# A nanobody interface with a Bacillota protein-tyrosine-phosphatase

The starting design was a 119-residue nanobody modelled against a protein-tyrosine-phosphatase from Bacillota, possibly a single domain of it. It lay across a helix and the loops on either side.

Target: MIKVMFVCHGNICRSPMAEFIMKKLVSDCGLTDEFYIASSATSTEELGNPVYPPARSELAEHSIGCAGKTAVQLRKSDYEKYDYFIGMDTANIRNMNRIF

Starting nanobody: EVQLLESGGGLVQPGGSLRLSCAASGRIFNIVLMAWFRQAPGKERELVSEIVKTGTLSYADSVKGRFTISRDNSKNTLYLQMNSLKPEDTAVYYCNALAKRRGTTYDYWGQGTLVTVSS

A model of the two together, with the target as the first chain:
């Protein structure tokens, strides 16, 4: 099983979009059992909030839903749980390095 | 310009069922998805379930297998069938619609309907 964590600043737009797009692609390929896919934030500003409405709208136009997703914080303990950490910009990478 | 009106909330015992309805009116032809959110006291709104224009369904894990979202296009009405209700399902349930016009996303909400699950 390959475990992937997408990371952005708030976890309400870019990283949830990446998470749900990858979940859709993996499902379309029949590989759902081969992947564990999640996303989280490098900040605390949006914790607990649902995905940002323009992001939900874009996902919907590609027949992708994101029910149940709320913003969660990237934790130091996540380092041992995931195989890949994918940032959405260079600031995400710097902030991940500070957490880990 | 999109109006959403929820109904069907109430008091129910654990293990019971309710069916929520959301009637949509106005400029509904640009709606790209409809959804149910819920908000328990002191908590953030949670996206419970959504149905996209193409018919794809999505559910939060906490309700999967117990709740069913559906839509009657002839009546422009969204439904949420809630079975096997638990006390943690107690919340105000909100109907939500997103519309897209010329690249702009418009976010519409109903006033909410209260669901109380209590013995």
């Amino acid at each position: 099983m390959i475990k992937v964590m997408f990371v952005c600043h708030g976890n309400i737009c870019r990283s949830p979009m990446a998470e749900f797009i990858m979940k859709k692609l993996v499902s379309d390929c029949g590989l759902t059992d081969e992947f564990y896919i999640a996303s989280s934030a490098t900040s605390t500003e949006e914790l607990g909030n649902p995905v940002y409405p323009p992001a939900r709208s874009e996902l919907a136009e590609h027949s992708i839903g994101c029910a149940g997703k709320t913003a969660v914080q990237l934790r130091k303990s996540d380092y041992e749980k995931y195989d890949y950490f994918i940032g959405m910009d260079t600031a995400n990478i710097r902030n991940m390095n500070r957490i880990f | 310009e999109v109006q959403l009106l929820e109904s069907g909330g109430g008091l129910v015992q654990p293990g019971g069922s309710l069916r929520l309805s959301c009637a949509a009116s106005g400029r509904i032809f640009n709606i790209v998805l409809m959804a149910w959110f819920r908000q328990a006291p002191g908590k953030e709104r949670e996206l419970v379930s959504e149905i996209v224009k193409t018919g794809t369904l999505s559910y939060a894990d906490s309700v999967k297998g117990r709740f069913t979202i559906s839509r009657d296009n002839s009546k422009n009405t969204l439904y949420l069938q809630m079975n096997s209700l638990k006390p943690e399902d107690t919340a105000v349930y909100y109907c939500n619609a997103l519309a897209k016009r010329r690249g702009t996303t418009y976010d519409y909400w109903g006033q909410g309907t209260l669901v109380t699950v209590s013995s």

Numbering is sequential along each chain and follows no antibody scheme. CDR1 and CDR3 rested on the target helix spanning P53 to E61, while CDR2 reached toward the target loop from S63 to G68. Framework residues F37, E44 and L47 also touched the target, with L47 forming a backbone hydrogen bond to its G68.

All structures, and the effect of every mutation, were inferred computationally rather than measured. Each step was compared with the template, meaning the best design up to that point.

## CDR3 against the helix

The first step, L98Y, replaced a CDR3 leucine that packed against target P53, R56 and S57. The variant ranked far lower and could not be placed reliably on the target. The aromatic ring was probably too bulky for this position.

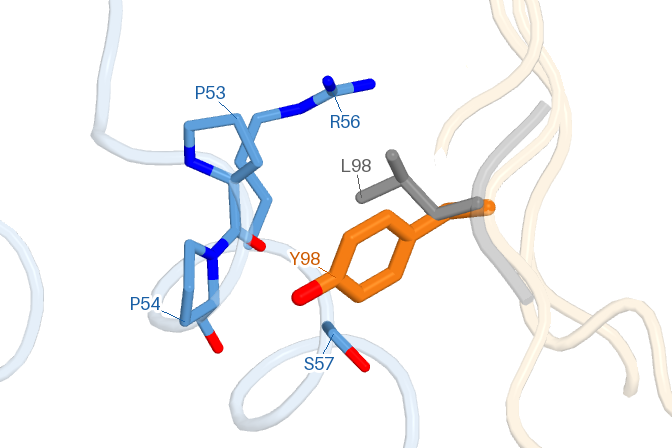
L98Y laid onto the template's pose near target P53, P54, R56 and S57, with the old side chain gray, the new one orange and target residues blue. The close-ups each come from a single predicted structure, whose polar contacts are dashed; the text counts only contacts that most of the models share.

L98R substituted arginine for the same leucine. Predicted affinity was much lower, and the binding mode was uncertain. A long, positively charged side chain would plausibly be both crowded and repelled beside target R56.

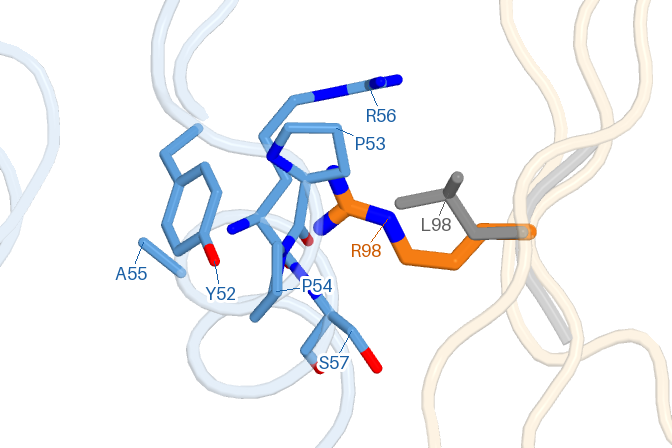
L98R laid onto the template's pose, with target residues Y52 to S57.

L98K placed a slimmer, more flexible cation at that contact. It was predicted to be strongly deleterious, with no dependable complex emerging. Flexibility apparently did not offset the added length and charge.

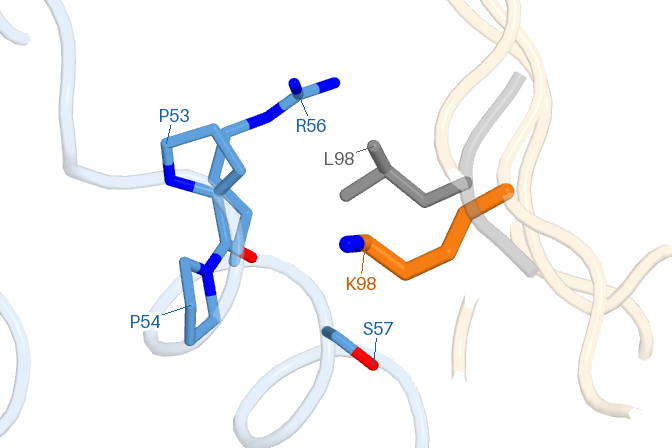
L98K laid onto the template's pose, with target P53, P54, R56 and S57.

K100Y altered a lysine that formed salt bridges with target E58 and E61 and also lay against E61. The design ranked far lower, and its placement was unresolved. Tyrosine cannot balance two carboxylates, so the loss of positive charge was a likely cause.

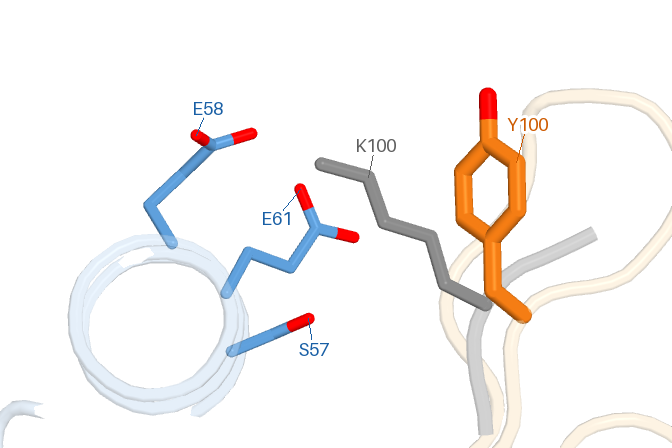
K100Y laid onto the template's pose, with target S57, E58 and E61.

## CDR2 between the helix and the loop

T56I exchanged a threonine resting on target S63 for isoleucine. The modelled interface deteriorated. Isoleucine kept the contact, so packing alone did not explain the result, although a polar side chain may be better suited to this serine.

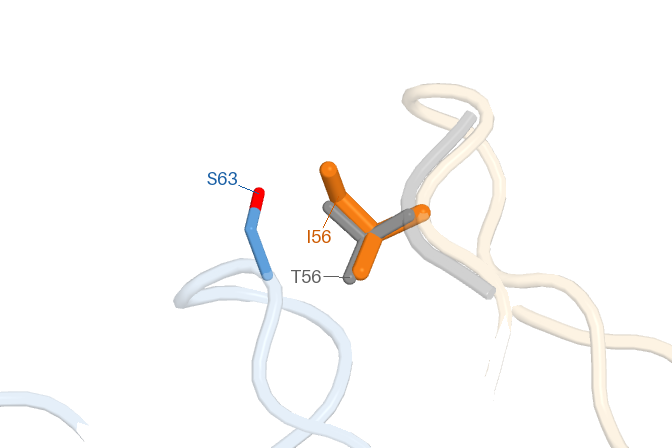
T56I beside target S63.

E50T shortened a glutamate that made a salt bridge with target R56 and a hydrogen bond to the backbone of C66. The mutation was expected to hurt. Threonine only grazed target G65 and A67, and binder L33 and L47 lost their contacts with R56. The glutamate's charge and reach probably helped to position that arginine.

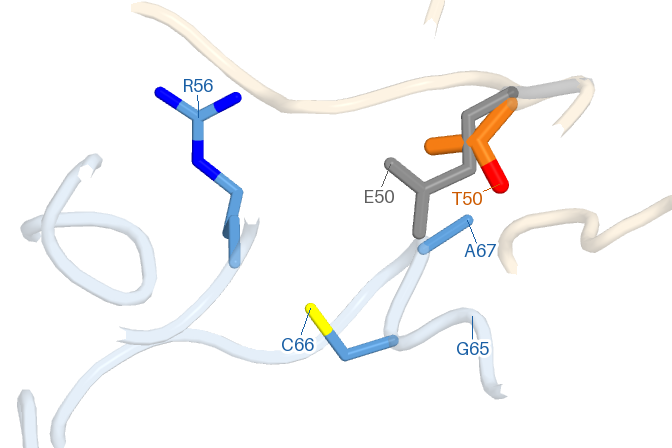
E50T with target R56, G65, C66 and A67.

## CDR3 and CDR1 along the helical face

T105Q lengthened a CDR3 threonine that sat against target P53, P54 and S57. Predicted affinity fell sharply, and no arrangement of the two proteins could be trusted. A compact side chain presumably fitted the proline rings better than a long, flexible amide.

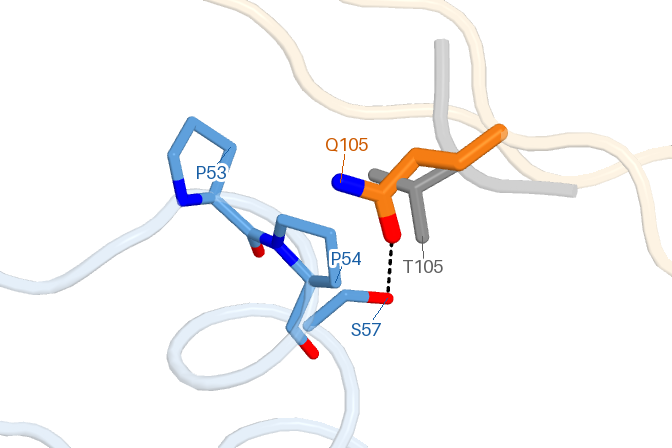
T105Q with target P53, P54 and S57.

In CDR1, V32F enlarged a valine touching target S57. The variant ranked far below the template and lacked a reliable docking. There may have been too little room for a phenyl ring so close to the helix.

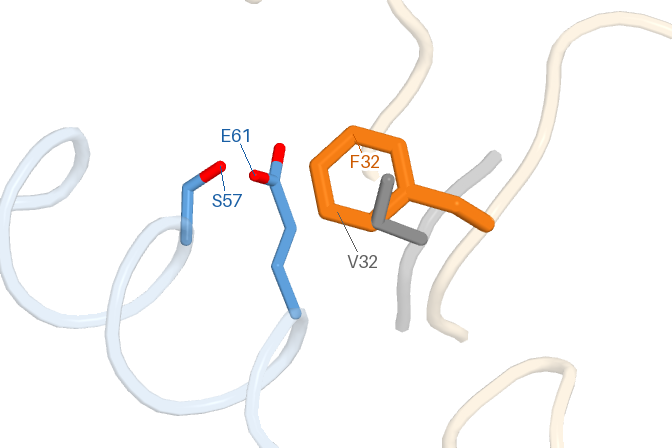
V32F with target S57 and E61.

N96R replaced a CDR3 asparagine that was hydrogen-bonded to target R56. It was predicted to be highly deleterious, leaving the geometry of the complex in doubt. Exchanging a small hydrogen-bond acceptor for a large cation probably set one arginine against another.

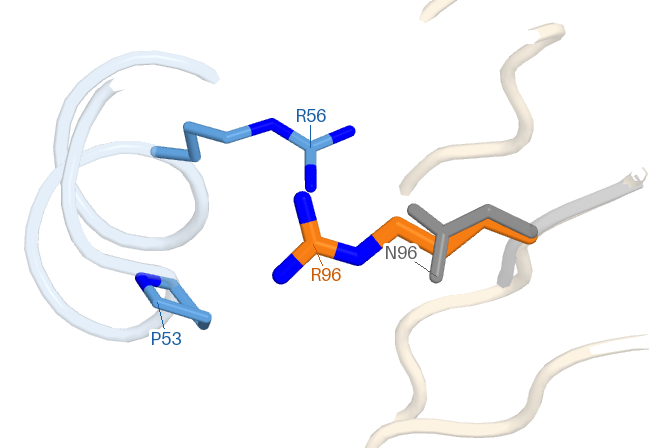
N96R laid onto the template's pose, with target P53 and R56.

## CDR2 along the loop

Y59F removed the hydroxyl from a tyrosine that only brushed target A67. The change was predicted to be neutral and was not retained. Phenylalanine made the same marginal contact, suggesting that the hydroxyl contributed little.

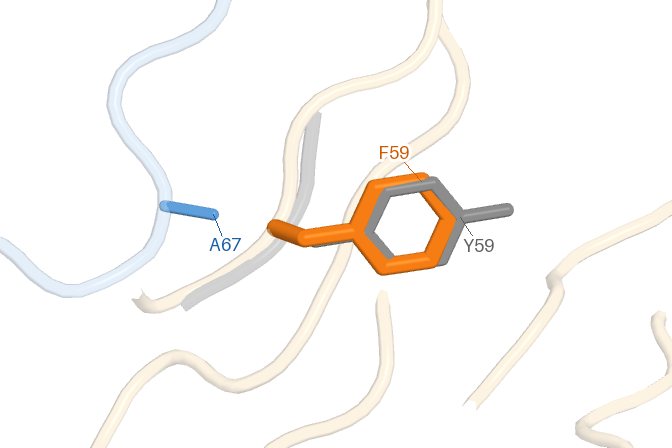
Y59F near target A67.

V52L added one carbon to a valine packed against target A60. The modelled interface improved, and this variant became the template. Leucine touched target A60, S63 and I64, while binder T56 lost its contact with S63. A slightly larger aliphatic side chain probably filled the space beside A60 more completely.

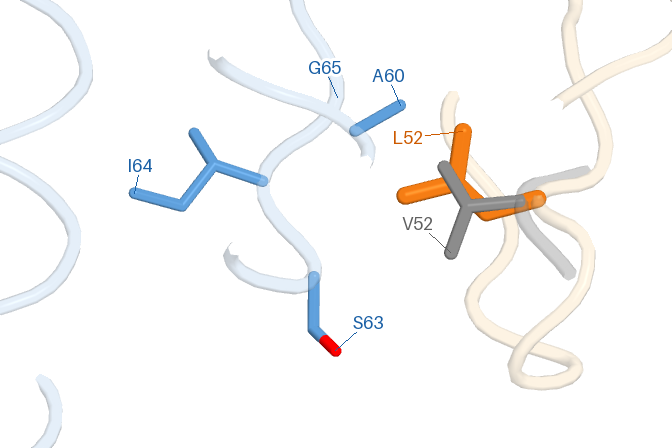
V52L with target A60, S63, I64 and G65.

S58G removed the side chain of a serine that lay on target G65 and hydrogen-bonded to the backbone of A67. The design ranked lower than the V52L template. Glycine scarcely reached A67, and binder L47 lost contact with target R56. Binder E50 gained packing and a hydrogen bond at A67, but these apparently did not replace the serine's hold on the loop.

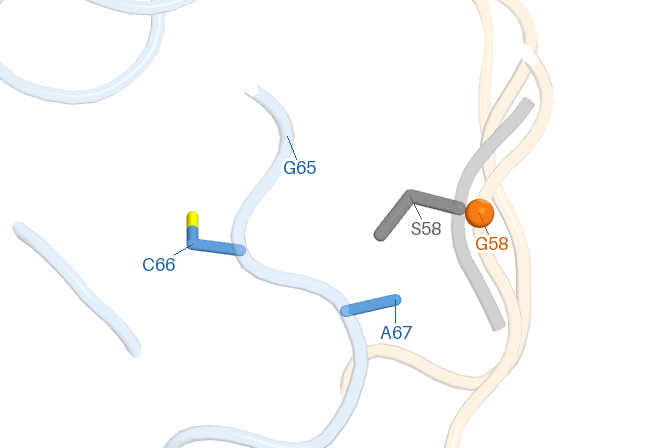
S58G with target G65, C66 and A67.

L52K introduced a charge where the new leucine met target A60, S63 and I64. Predicted affinity was far lower, and no credible pose was obtained. This largely nonpolar patch probably offered little compensation for burying an ammonium group.

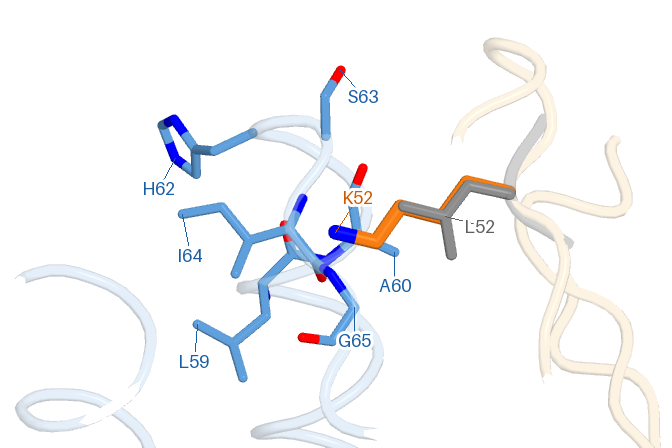
L52K laid onto the template's pose, with target L59, A60 and H62 to G65.

## CDR1 at the center of the site

L33A trimmed a leucine that contacted target R56 and A60. The mutation was predicted to be beneficial and was carried forward with V52L. Alanine made only glancing contact with either residue. Binder T54 gained packing on target S63, whereas binder L47 and L98 lost contact with R56 and P53, respectively. These changes did not readily explain the gain, though relief of crowding was one possibility.

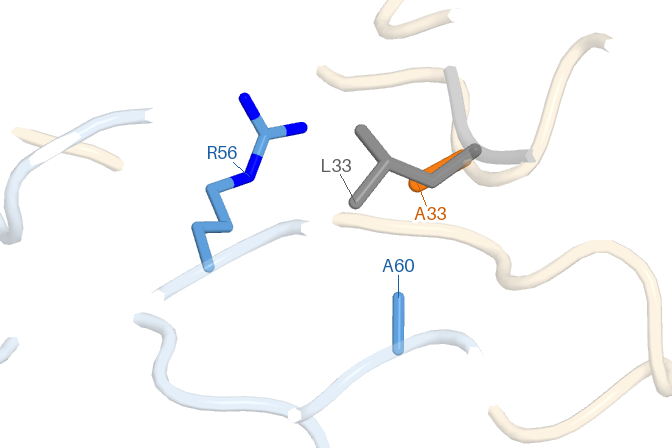
L33A with target R56 and A60.

M34T changed the adjacent methionine, which had no persistent contact with the target. The variant ranked higher, making V52L/L33A/M34T the template. Threonine likewise stayed clear of the target, but framework E46 now packed against target T70. The effect was presumably indirect, perhaps a shift in how CDR1 or the whole domain sat.

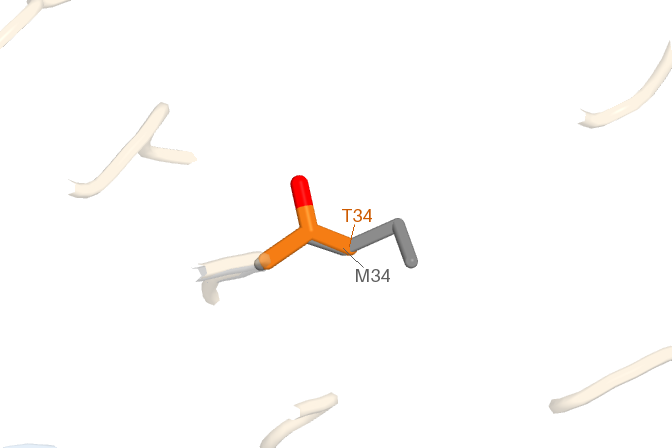
M34T, with no target residue close enough to be drawn.

## Side chains facing the helix and its adjoining loop

L52I swapped the leucine contacting target A60, S63 and I64 for its isomer. The ranking was essentially unchanged, and leucine was kept. Isoleucine packed only against A60, implying that nonpolar volume mattered more than the additional contacts with S63 and I64.

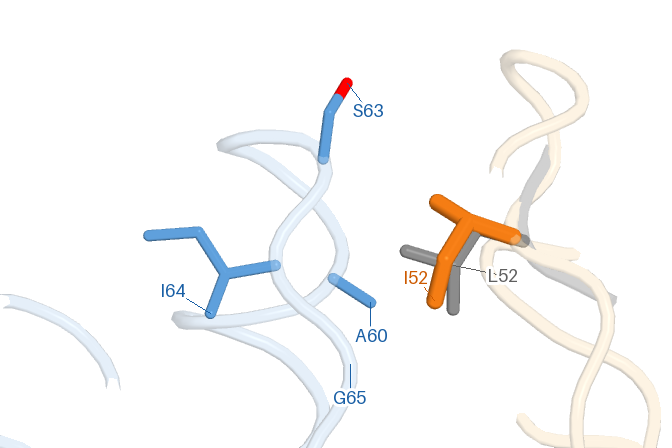
L52I with target A60, S63, I64 and G65.

L98N put a polar residue of similar shape in place of the leucine, which in this template touched target R56 and S57. Predicted affinity was lower. Asparagine formed a hydrogen bond to S57 but gave up the leucine's packing, and binder E46 lost its contact with target T70. Together with the tyrosine, arginine and lysine variants, this suggested a preference for a medium-sized aliphatic side chain.

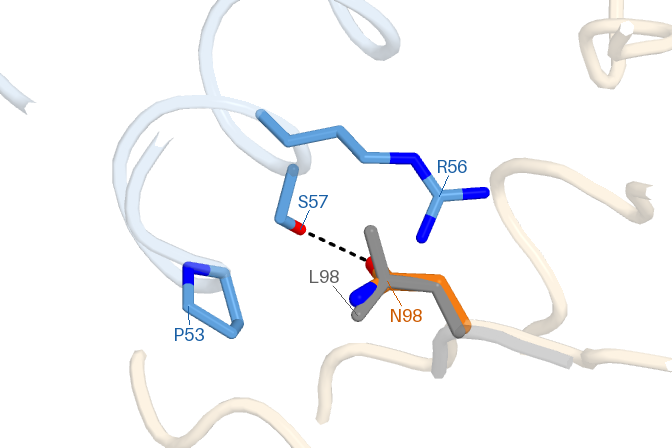
L98N with target P53, R56 and S57.

T54S removed a methyl group from a CDR2 threonine hydrogen-bonded to target S63. It was expected neither to help nor to hurt, so the template stood. Serine preserved the hydrogen bond, and the methyl group appeared dispensable.

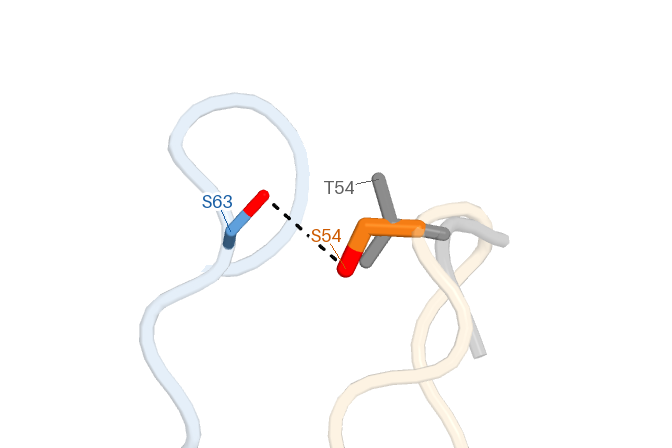
T54S beside target S63.

## The resulting interface

The best design carried V52L/L33A/M34T. It ranked far higher than the starting nanobody, and its interface was predicted with confidence.

Final nanobody: EVQLLESGGGLVQPGGSLRLSCAASGRIFNIVATAWFRQAPGKERELVSEILKTGTLSYADSVKGRFTISRDNSKNTLYLQMNSLKPEDTAVYYCNALAKRRGTTYDYWGQGTLVTVSS

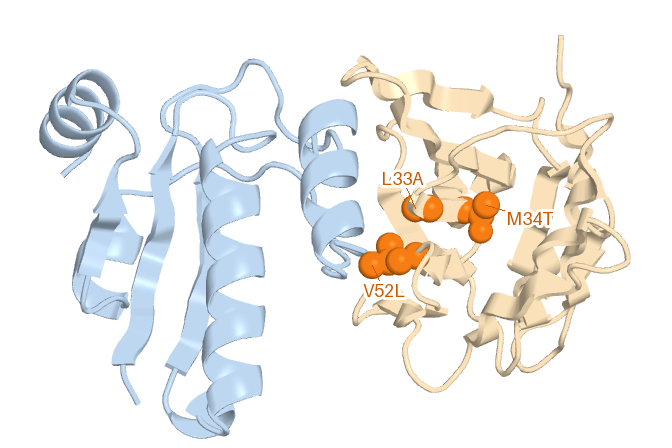
The final complex, with the target pale blue, the binder pale orange and side chains that differ from the start shown as orange spheres.

The predictions favored a binder that complemented the charges on the target helix. Target R56 was best met by a glutamate at binder position 50, a small hydrogen-bond acceptor at 96 and leucine at 98, while target E58 and E61 called for a cation such as lysine at 100. Compact side chains were preferred at binder positions 32, 33 and 105, and leucine or isoleucine at 52 beside target A60.

Along the target loop, the models favored small hydroxyl-bearing residues: serine or threonine at binder position 54, threonine at 56 and serine at 58. Threonine was also preferred to methionine at 34, away from the contact surface. Framework F37 and L47 stayed in contact with the target, although neither was varied.

The changes to avoid, by these predictions, were added bulk against the helix at binder positions 32, 98 and 105, positive charge at 52, 96 or 98, and loss of the salt bridges or of the hydrogen bonds to the target's loop backbone.